The starting design is a nanobody that sits against the strands and neighboring loops of its target, the Co2+/Mg2+ efflux protein ApaG from a Gammaproteobacteria bacterium. Every structure and binding outcome here is computed, not measured.

Target sequence: MEASEFIKIDVTTSYIREQSDPVCGRYVFSYSIKIRNDGDERVRLLRRYWHIRDEIGKIQEVNGDGVVGQKPVILPKQTFEYTSAAIISTETGTMRGNYEMEYLSGEKFIAPVDPFLLAIPHVTH

Starting design: EVQLVESGGGLVQAGGSLRLSCVASGIDVAISVLAWYRQPPGNERDWVATIVLSTRNYADSVKGRFTVSRDNAKNTLYLQMNSLEPEDTATYYCWDDINEIWGQGTLVTVSS

Predicted starting complex, target first:
């Protein structure tokens, strides 16, 4: 069983209307991520990768150290949660990526993040 | 072009306060993921605080003493540092997490 199968990732997104400007093509979203370690060994989050695609095909890629300035250690059965922001040029887009994780031994693995939607709320009339 | 320029560092006595500024250009601080780091003499750079939208996070060593904030009209990030200790002596850096851009740093020296 691959190490990534013990890392459970849940994502919640929100459209931030107060910081967005649709006339200028600026759509701001927050994303909150919960990373749960269901394994038996502590892990440290080292790096993140994001692939962000808007509805007209514009792609942004982010490769960076840690998340929101942190490289958290996540103990067995512990959850780490953080919130960050993404900006796209259309009302909808998708985001996917991964985290590079490290065991105490120094062995590294990739924990994938399944694609998730960035979308403004719509109301049906 | 993204640029970050820190200021406000200096020499301060233990127990004192300083306010650091980071003036940004080429980004909008209101929607940016911005952080403060510090590098003590002869040591690695340590994370201090991050601001994202309405969320602020702090390193355990500075909680209750430091406050990160911003002024959107001036496009400026701040770090208010209270109850300073000699261990807070470092060069303080502003960081843009998305663009991976550092400022030049501002030196804070806390004397006993």
């Amino acid at each position: 069983m691959e190490a990534s199968e013990f890392i459970k990732i849940d994502v919640t997104t929100s459209y931030i209307r107060e910081q967005s400007d649709p006339v200028c093509g600026r759509y701001v979203f927050s994303y909150s991520i919960k990373i749960r370690n269901d394994g038996d060994e502590r892990v440290r989050l080292l790096r993140r990768y994001w692939h962000i695609r808007d509805e007209i095909g514009k792609i942004q890629e982010v490769n960076g150290d840690g998340v929101v300035g942190q490289k958290p250690v996540i103990l067995p059965k512990q959850t780490f949660e953080y919130t960050s922001a993404a900006i796209i040029s259309t009302e909808t887009g998708t985001m996917r990526g991964n985290y590079e994780m490290e065991y105490l031994s120094g062995e590294k693995f990739i924990a994938p993040v399944d694609p998730f939607l960035l979308a403004i709320p719509h109301v049906t009339h | 072009e993204v640029q970050l320029v820190e200021s406000g560092g200096g020499l301060v006595q233990a127990g004192g306060s300083l306010r650091l500024s980071c003036v940004a250009s080429g980004i909008d601080v209101a929607i940016s993921v911005l952080a403060w780091y510090r590098q003590p003499p002869g040591n690695e750079r340590d994370w201090v605080a991050t601001i994202v939208l309405s969320t602020r996070n702090y390193a355990d060593s500075v909680k209750g003493r430091f406050t990160v904030s911003r002024d959107n009209a001036k496009n400026t990030l701040y770090l208010q540092m209270n109850s300073l200790e000699p261990e807070d002596t470092a060069t303080y850096y502003c960081w843009d997490d998305i663009n991976e851009i550092w400022g030049q740093g501002t030196l804070v020296t806390v004397s006993s």

Numbering is sequential along each chain, not by an antibody scheme. In the binder's CDR1, Asp28 forms a salt bridge with target Arg26, and Ile31 rests against target Gln19, Arg26, Val28 and Ile87. In CDR2, Thr50 hydrogen-bonds to the target's Val68 backbone, Val52 meets target Ser84, and Leu53 covers target Ile16, Ser30 and Ala85. Asp97 in CDR3 pairs with target Arg48, while framework Tyr37 and Trp47 meet the target loop around Gly69.

Each mutant is made from the best binder so far, called the parent.

Problem: What is the net effect of Glu100Gln on binding?

Solution: A predicted gain. In CDR3, Glu100 only grazes the target, whereas Gln100 lies against target Gly64 and hydrogen-bonds to the Asp65 backbone. Removing a negative charge near that aspartate may help. The edit is kept.

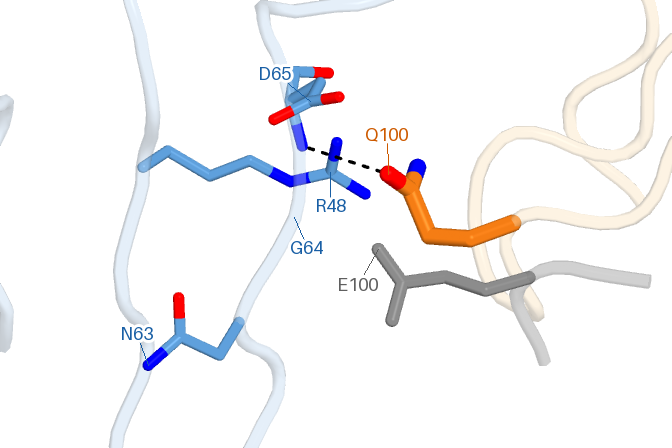
Glu100Gln, with the old side chain gray, the new one orange, and target Arg48, Asn63, Gly64 and Asp65 blue. Dashes in these pictures mark polar contacts in a single prediction; the text follows the consensus of the predictions, so the two can differ.

Problem: Is binding increased, decreased or unchanged by Ala30Ser with Thr50Asn?

Solution: Greatly decreased, in the prediction. The parent's Ala30 brushes target Gln19 and its Thr50 holds target Val68, but the mutant cannot be placed reliably. Losing threonine's fit is a plausible cause, though neither edit is isolated. The parent stays.

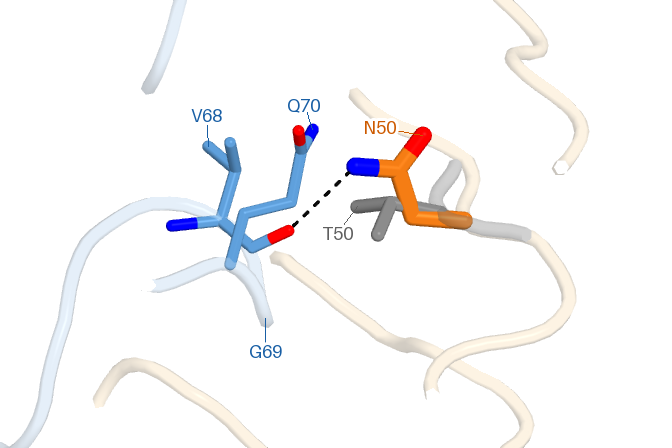
Thr50Asn beside target Val68, Gly69 and Gln70.

Problem: What do Ile31Thr and Asn57Tyr do to binding?

Solution: They strengthen predicted binding. The smaller Thr31 keeps target Val28 and trades Arg26 and Ile87 for Gln19. In CDR2, Asn57 has no stable partner, while Tyr57 reaches target Val68 and hydrogen-bonds to the Thr83 backbone. Both edits carry forward, their contributions unseparated.

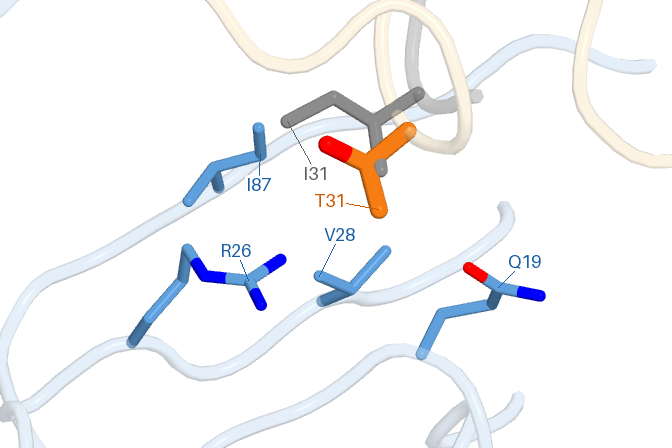
Ile31Thr among target Gln19, Arg26, Val28 and Ile87.

Problem: Is binding lower or higher after Tyr57Asp?

Solution: Neither; it is modelled as essentially the same. Aspartate gives up tyrosine's contacts with target Val68 and Thr83. However, binder Val33 now meets Val68 and binder Tyr37 bonds to the target's Gly69 backbone, which may compensate. Tyr57 stays.

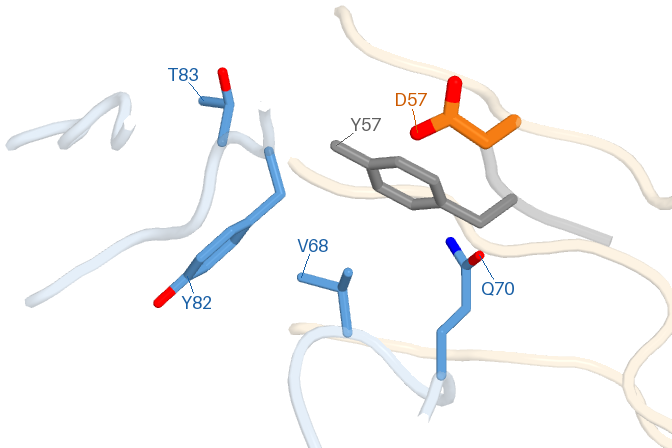
Tyr57Asp near target Val68, Gln70, Tyr82 and Thr83.

Problem: Do Leu53Tyr and Asp97Trp leave the target bound more firmly?

Solution: No, far less firmly, by prediction. The parent has Leu53 on the target's Ile16 patch and Asp97 paired with target Arg48; the mutant finds no dependable pose. Both edits add bulk and one removes a salt bridge, so either could contribute. Neither is kept.

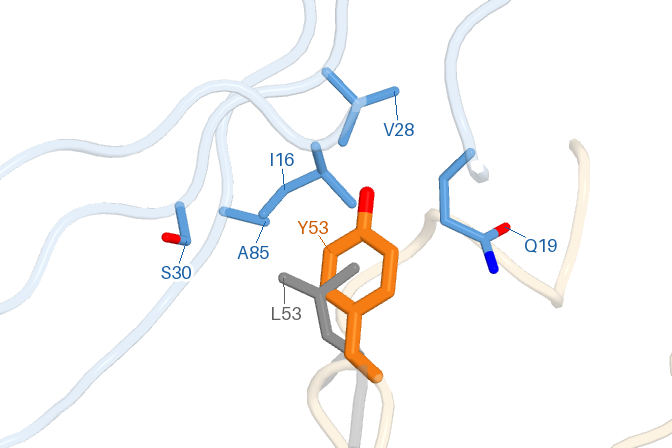
Leu53Tyr laid onto the parent's pose, near target Ile16, Ser30 and Ala85.

Problem: Would Thr31Phe with Val52Ser count as affinity-maturing?

Solution: No, computed affinity erodes sharply. Phe31 keeps target Gln19 but swaps Val28 for Arg26. Ser52 exchanges valine's packing against target Ser84 and Ala85 for a bond to the Thr83 backbone, and binder Leu53 loses target Ile16. The new bond probably cannot repay the lost packing. Both edits are dropped.

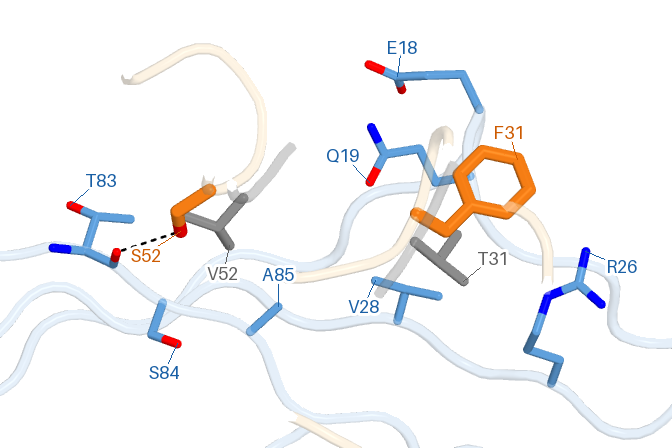
Thr31Phe and Val52Ser with target Gln19, Arg26, Val28, Thr83 and Ser84.

Problem: What is the net effect of Gln100Met?

Solution: No net effect on predicted binding. In this parent, Gln100 only skims the target, and methionine settles against target Asn63 without evident benefit. Gln100 stays.

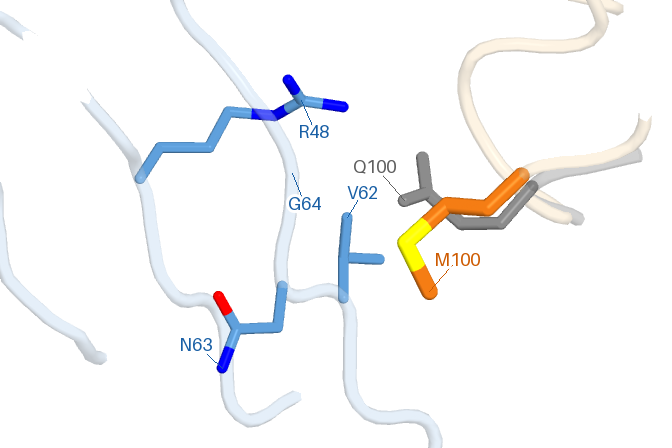
Gln100Met beside target Arg48, Val62, Asn63 and Gly64.

Problem: Does Tyr57Phe leave binding increased, decreased or unchanged?

Solution: Greatly decreased in the model. Without the hydroxyl, the bond to the target's Thr83 backbone disappears, the ring scarcely reaches Val68, and the pose shifts. Aspartate also loses that bond yet is tolerated, so the loss may matter when no other contacts compensate. Tyr57 stays.

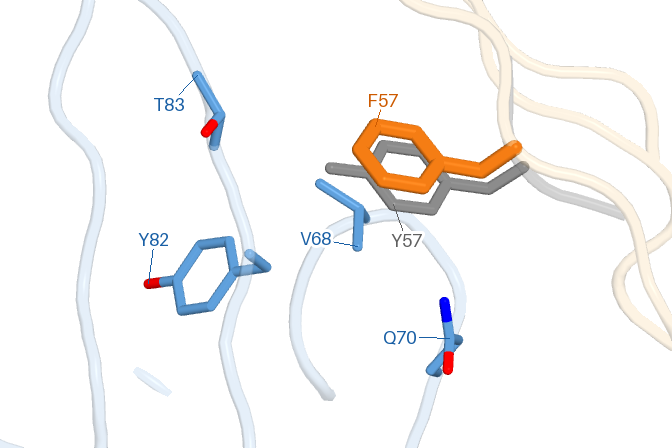
Tyr57Phe near target Val68, Gln70, Tyr82 and Thr83.

Problem: What does Thr55Val do to binding?

Solution: It strengthens computed binding. A methyl replaces a hydroxyl in CDR2, but neither residue touches the target consistently, so the contacts do not explain the gain. Val55 is kept.

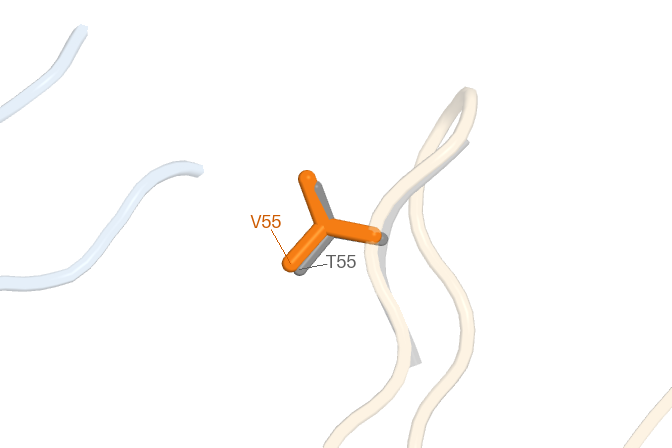
Thr55Val, with no target residue close enough to draw.

Problem: Is binding lower or higher after Asp28Leu and Ile98Lys?

Solution: Neither; the prediction hardly moves. Leu28 replaces the salt bridge to target Arg26 with packing. In CDR3, Lys98 trades isoleucine's faint touch on target Ile87 for a hydrogen bond to Gln60, while binder Thr31 loses target Gln19. Gains and losses may cancel, and the parent stays.

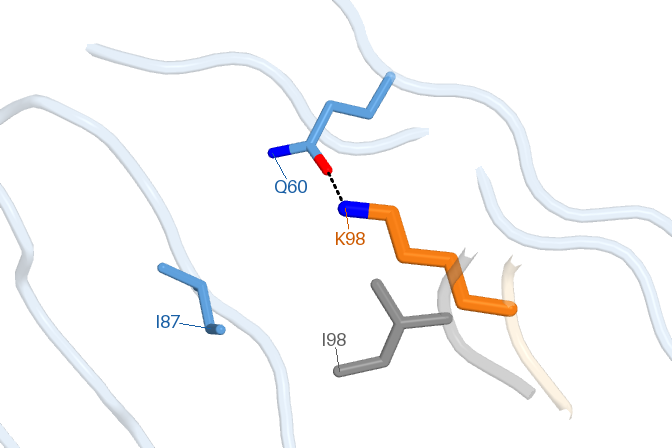
Ile98Lys with target Gln60 and Ile87.

Problem: Do Asp28Pro and Leu53Met leave the target held more firmly?

Solution: No, about as firmly, as modelled. Pro28 leans on target Arg26 without a salt bridge, and Met53 keeps Ile16 but loses Ser30 and Ala85. New packing by binder Val33, Trp47 and Ile98 may offset this. Neither edit is kept.

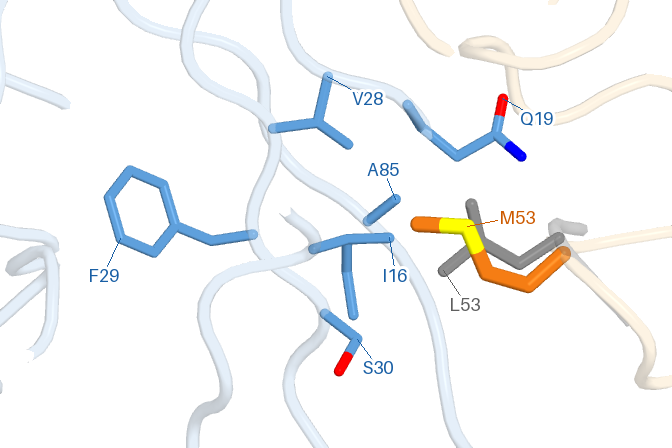
Leu53Met near target Ile16, Ser30 and Ala85.

Problem: Would Asp28Ile with Ala30Gly be affinity-maturing?

Solution: Yes, predicted affinity matures. Ile28 packs against target Arg26 instead of pairing with its charge, and Gly30, like alanine, only brushes Gln19. Binder Val33 and Ile98 gain contact with target Ala85 and Ile87, respectively. Those contacts also arise in the previous mutant, so they are at most a partial explanation. Both edits carry forward.

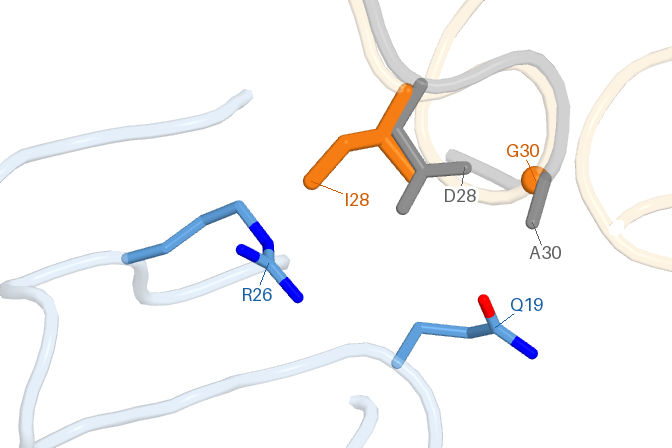
Asp28Ile and Ala30Gly beside target Gln19 and Arg26.

Problem: What is the net effect of Thr31Ser with Leu53Tyr?

Solution: No net change in computed binding. Ser31 trades packing on target Gln19 and Val28 for hydrogen bonds to Arg26 and the Gln19 backbone. Tyr53 keeps target Ile16 and moves from Ser30 and Ala85 to Gln19 and Glu18, bonding to the latter. Its tolerance here suggests that Asp97Trp drives the earlier loss, although the parents differ. Neither edit is kept.

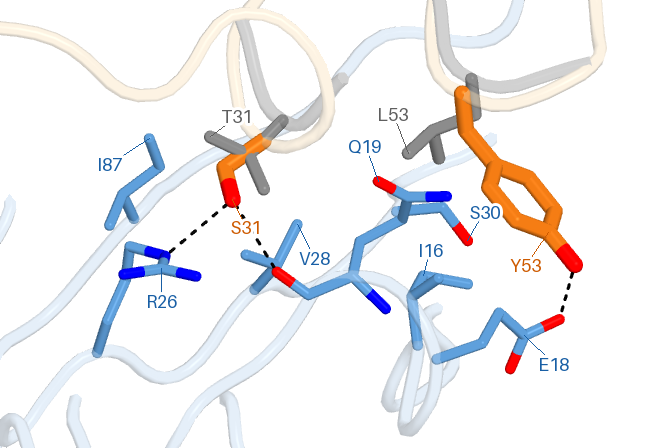
Leu53Tyr and Thr31Ser with target Ile16, Glu18, Gln19 and Arg26.

Problem: Is binding increased, decreased or unchanged by Gly30Thr with Tyr57Leu?

Solution: Predicted binding is greatly decreased. Thr30 adds a hydrogen bond to target Gln19, while Leu57 keeps Val68 but cannot bond to Thr83. That uncompensated loss around position 57 would echo Tyr57Phe, though Thr30 may share the blame. The parent stays.

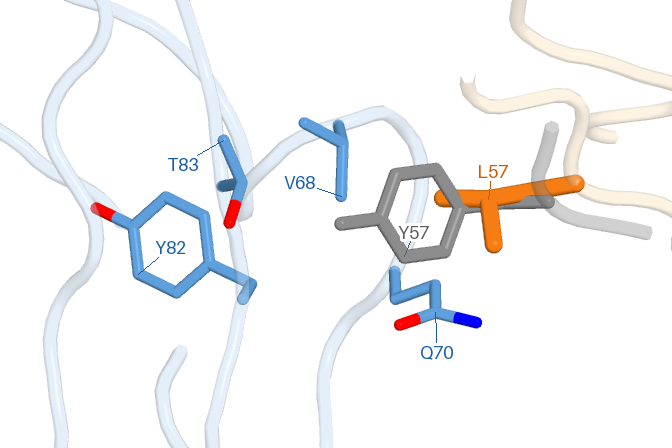
Tyr57Leu near target Val68, Gln70, Tyr82 and Thr83.

Problem: What do Gly30Asp and Thr31Asn do to binding?

Solution: Nothing notable; modelled binding holds steady. Asp30, like glycine, hardly meets target Gln19. Asn31 preserves threonine's packing against target Gln19 and Val28 and adds a bond to the Gln19 backbone, with no apparent reward. Neither edit is kept.

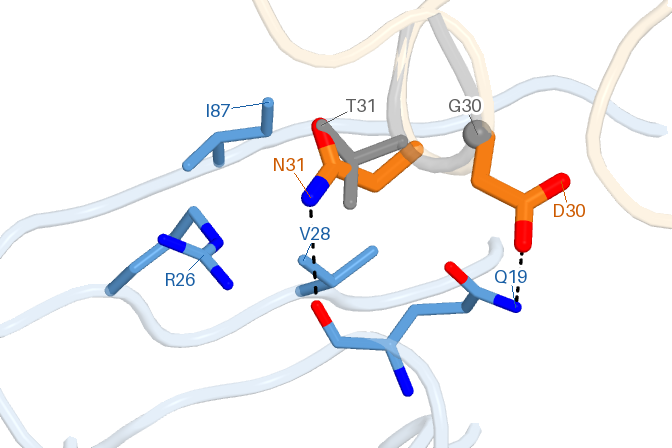
Thr31Asn and Gly30Asp with target Gln19, Arg26, Val28 and Ile87.

Problem: Is binding lower or higher after Tyr57His?

Solution: Much lower, by prediction. Histidine loses target Val68 and Thr83 and merely grazes Gln70, perhaps because its ring reaches less far. Binder Asp97 gains a backbone hydrogen bond with target Arg48, but binder Val33 and Ile98 lose their packing. Tyr57 stays.

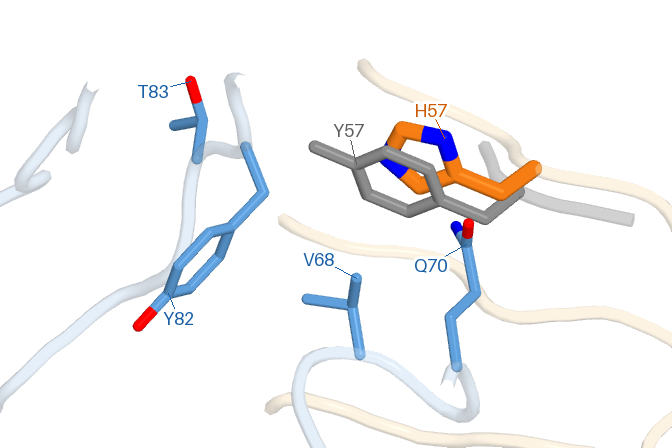
Tyr57His near target Val68, Gln70, Tyr82 and Thr83.

Problem: Do Thr31Asp and Leu53Phe leave the target bound more firmly?

Solution: No, it is expected to be held about as firmly. Asp31 keeps target Val28 and exchanges Gln19 for a salt bridge with Arg26. Phe53 retains leucine's contacts and adds target Gln19 and Val28. The broader coverage brings no clear gain in this pairing, and the parent stays.

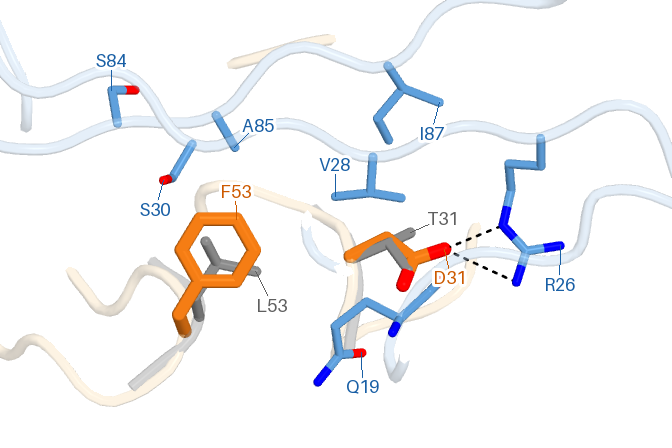
Leu53Phe and Thr31Asp with target Gln19, Arg26, Val28, Ser30 and Ala85.

The best design overall carries Asp28Ile, Ala30Gly, Ile31Thr, Thr55Val, Asn57Tyr and Glu100Gln. It is predicted to bind far better than the start, with a confidently modelled interface.

Final design: EVQLVESGGGLVQAGGSLRLSCVASGIIVGTSVLAWYRQPPGNERDWVATIVLSVRYYADSVKGRFTVSRDNAKNTLYLQMNSLEPEDTATYYCWDDINQIWGQGTLVTVSS

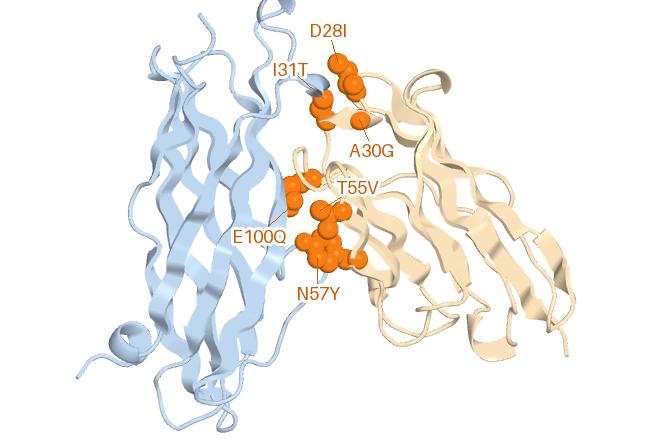
The final complex, with the target pale blue, the binder pale orange, and side chains that differ from the start as orange spheres.

Against this target, the predictions favor a CDR2 that combines packing with hydrogen bonds to exposed backbone. Binder Thr50 and Tyr57 both rest on target Val68 and bond to the backbone at Val68 and Thr83, respectively. Binder Val52 supplies compact packing on target Ser84, and position 53 suits leucine or another sizeable, largely nonpolar side chain over target Ile16. Around them, binder Asp97 offers an acid to target Arg48, while binder Val33, Trp47 and Ile98 add nonpolar contact.

CDR1 appears more forgiving. Position 28 can meet target Arg26 with a nonpolar side chain, and position 31 accepts small polar residues. Isoleucine at 28 with glycine at 30 is favored, as are a neutral residue at 100 and, for unclear reasons, valine at 55.

The predictions disfavor phenylalanine or histidine at binder position 57. From paired edits only, they also caution against leucine at 57, asparagine at 50, serine at 52, phenylalanine at 31, tryptophan at 97, and serine or threonine at 30.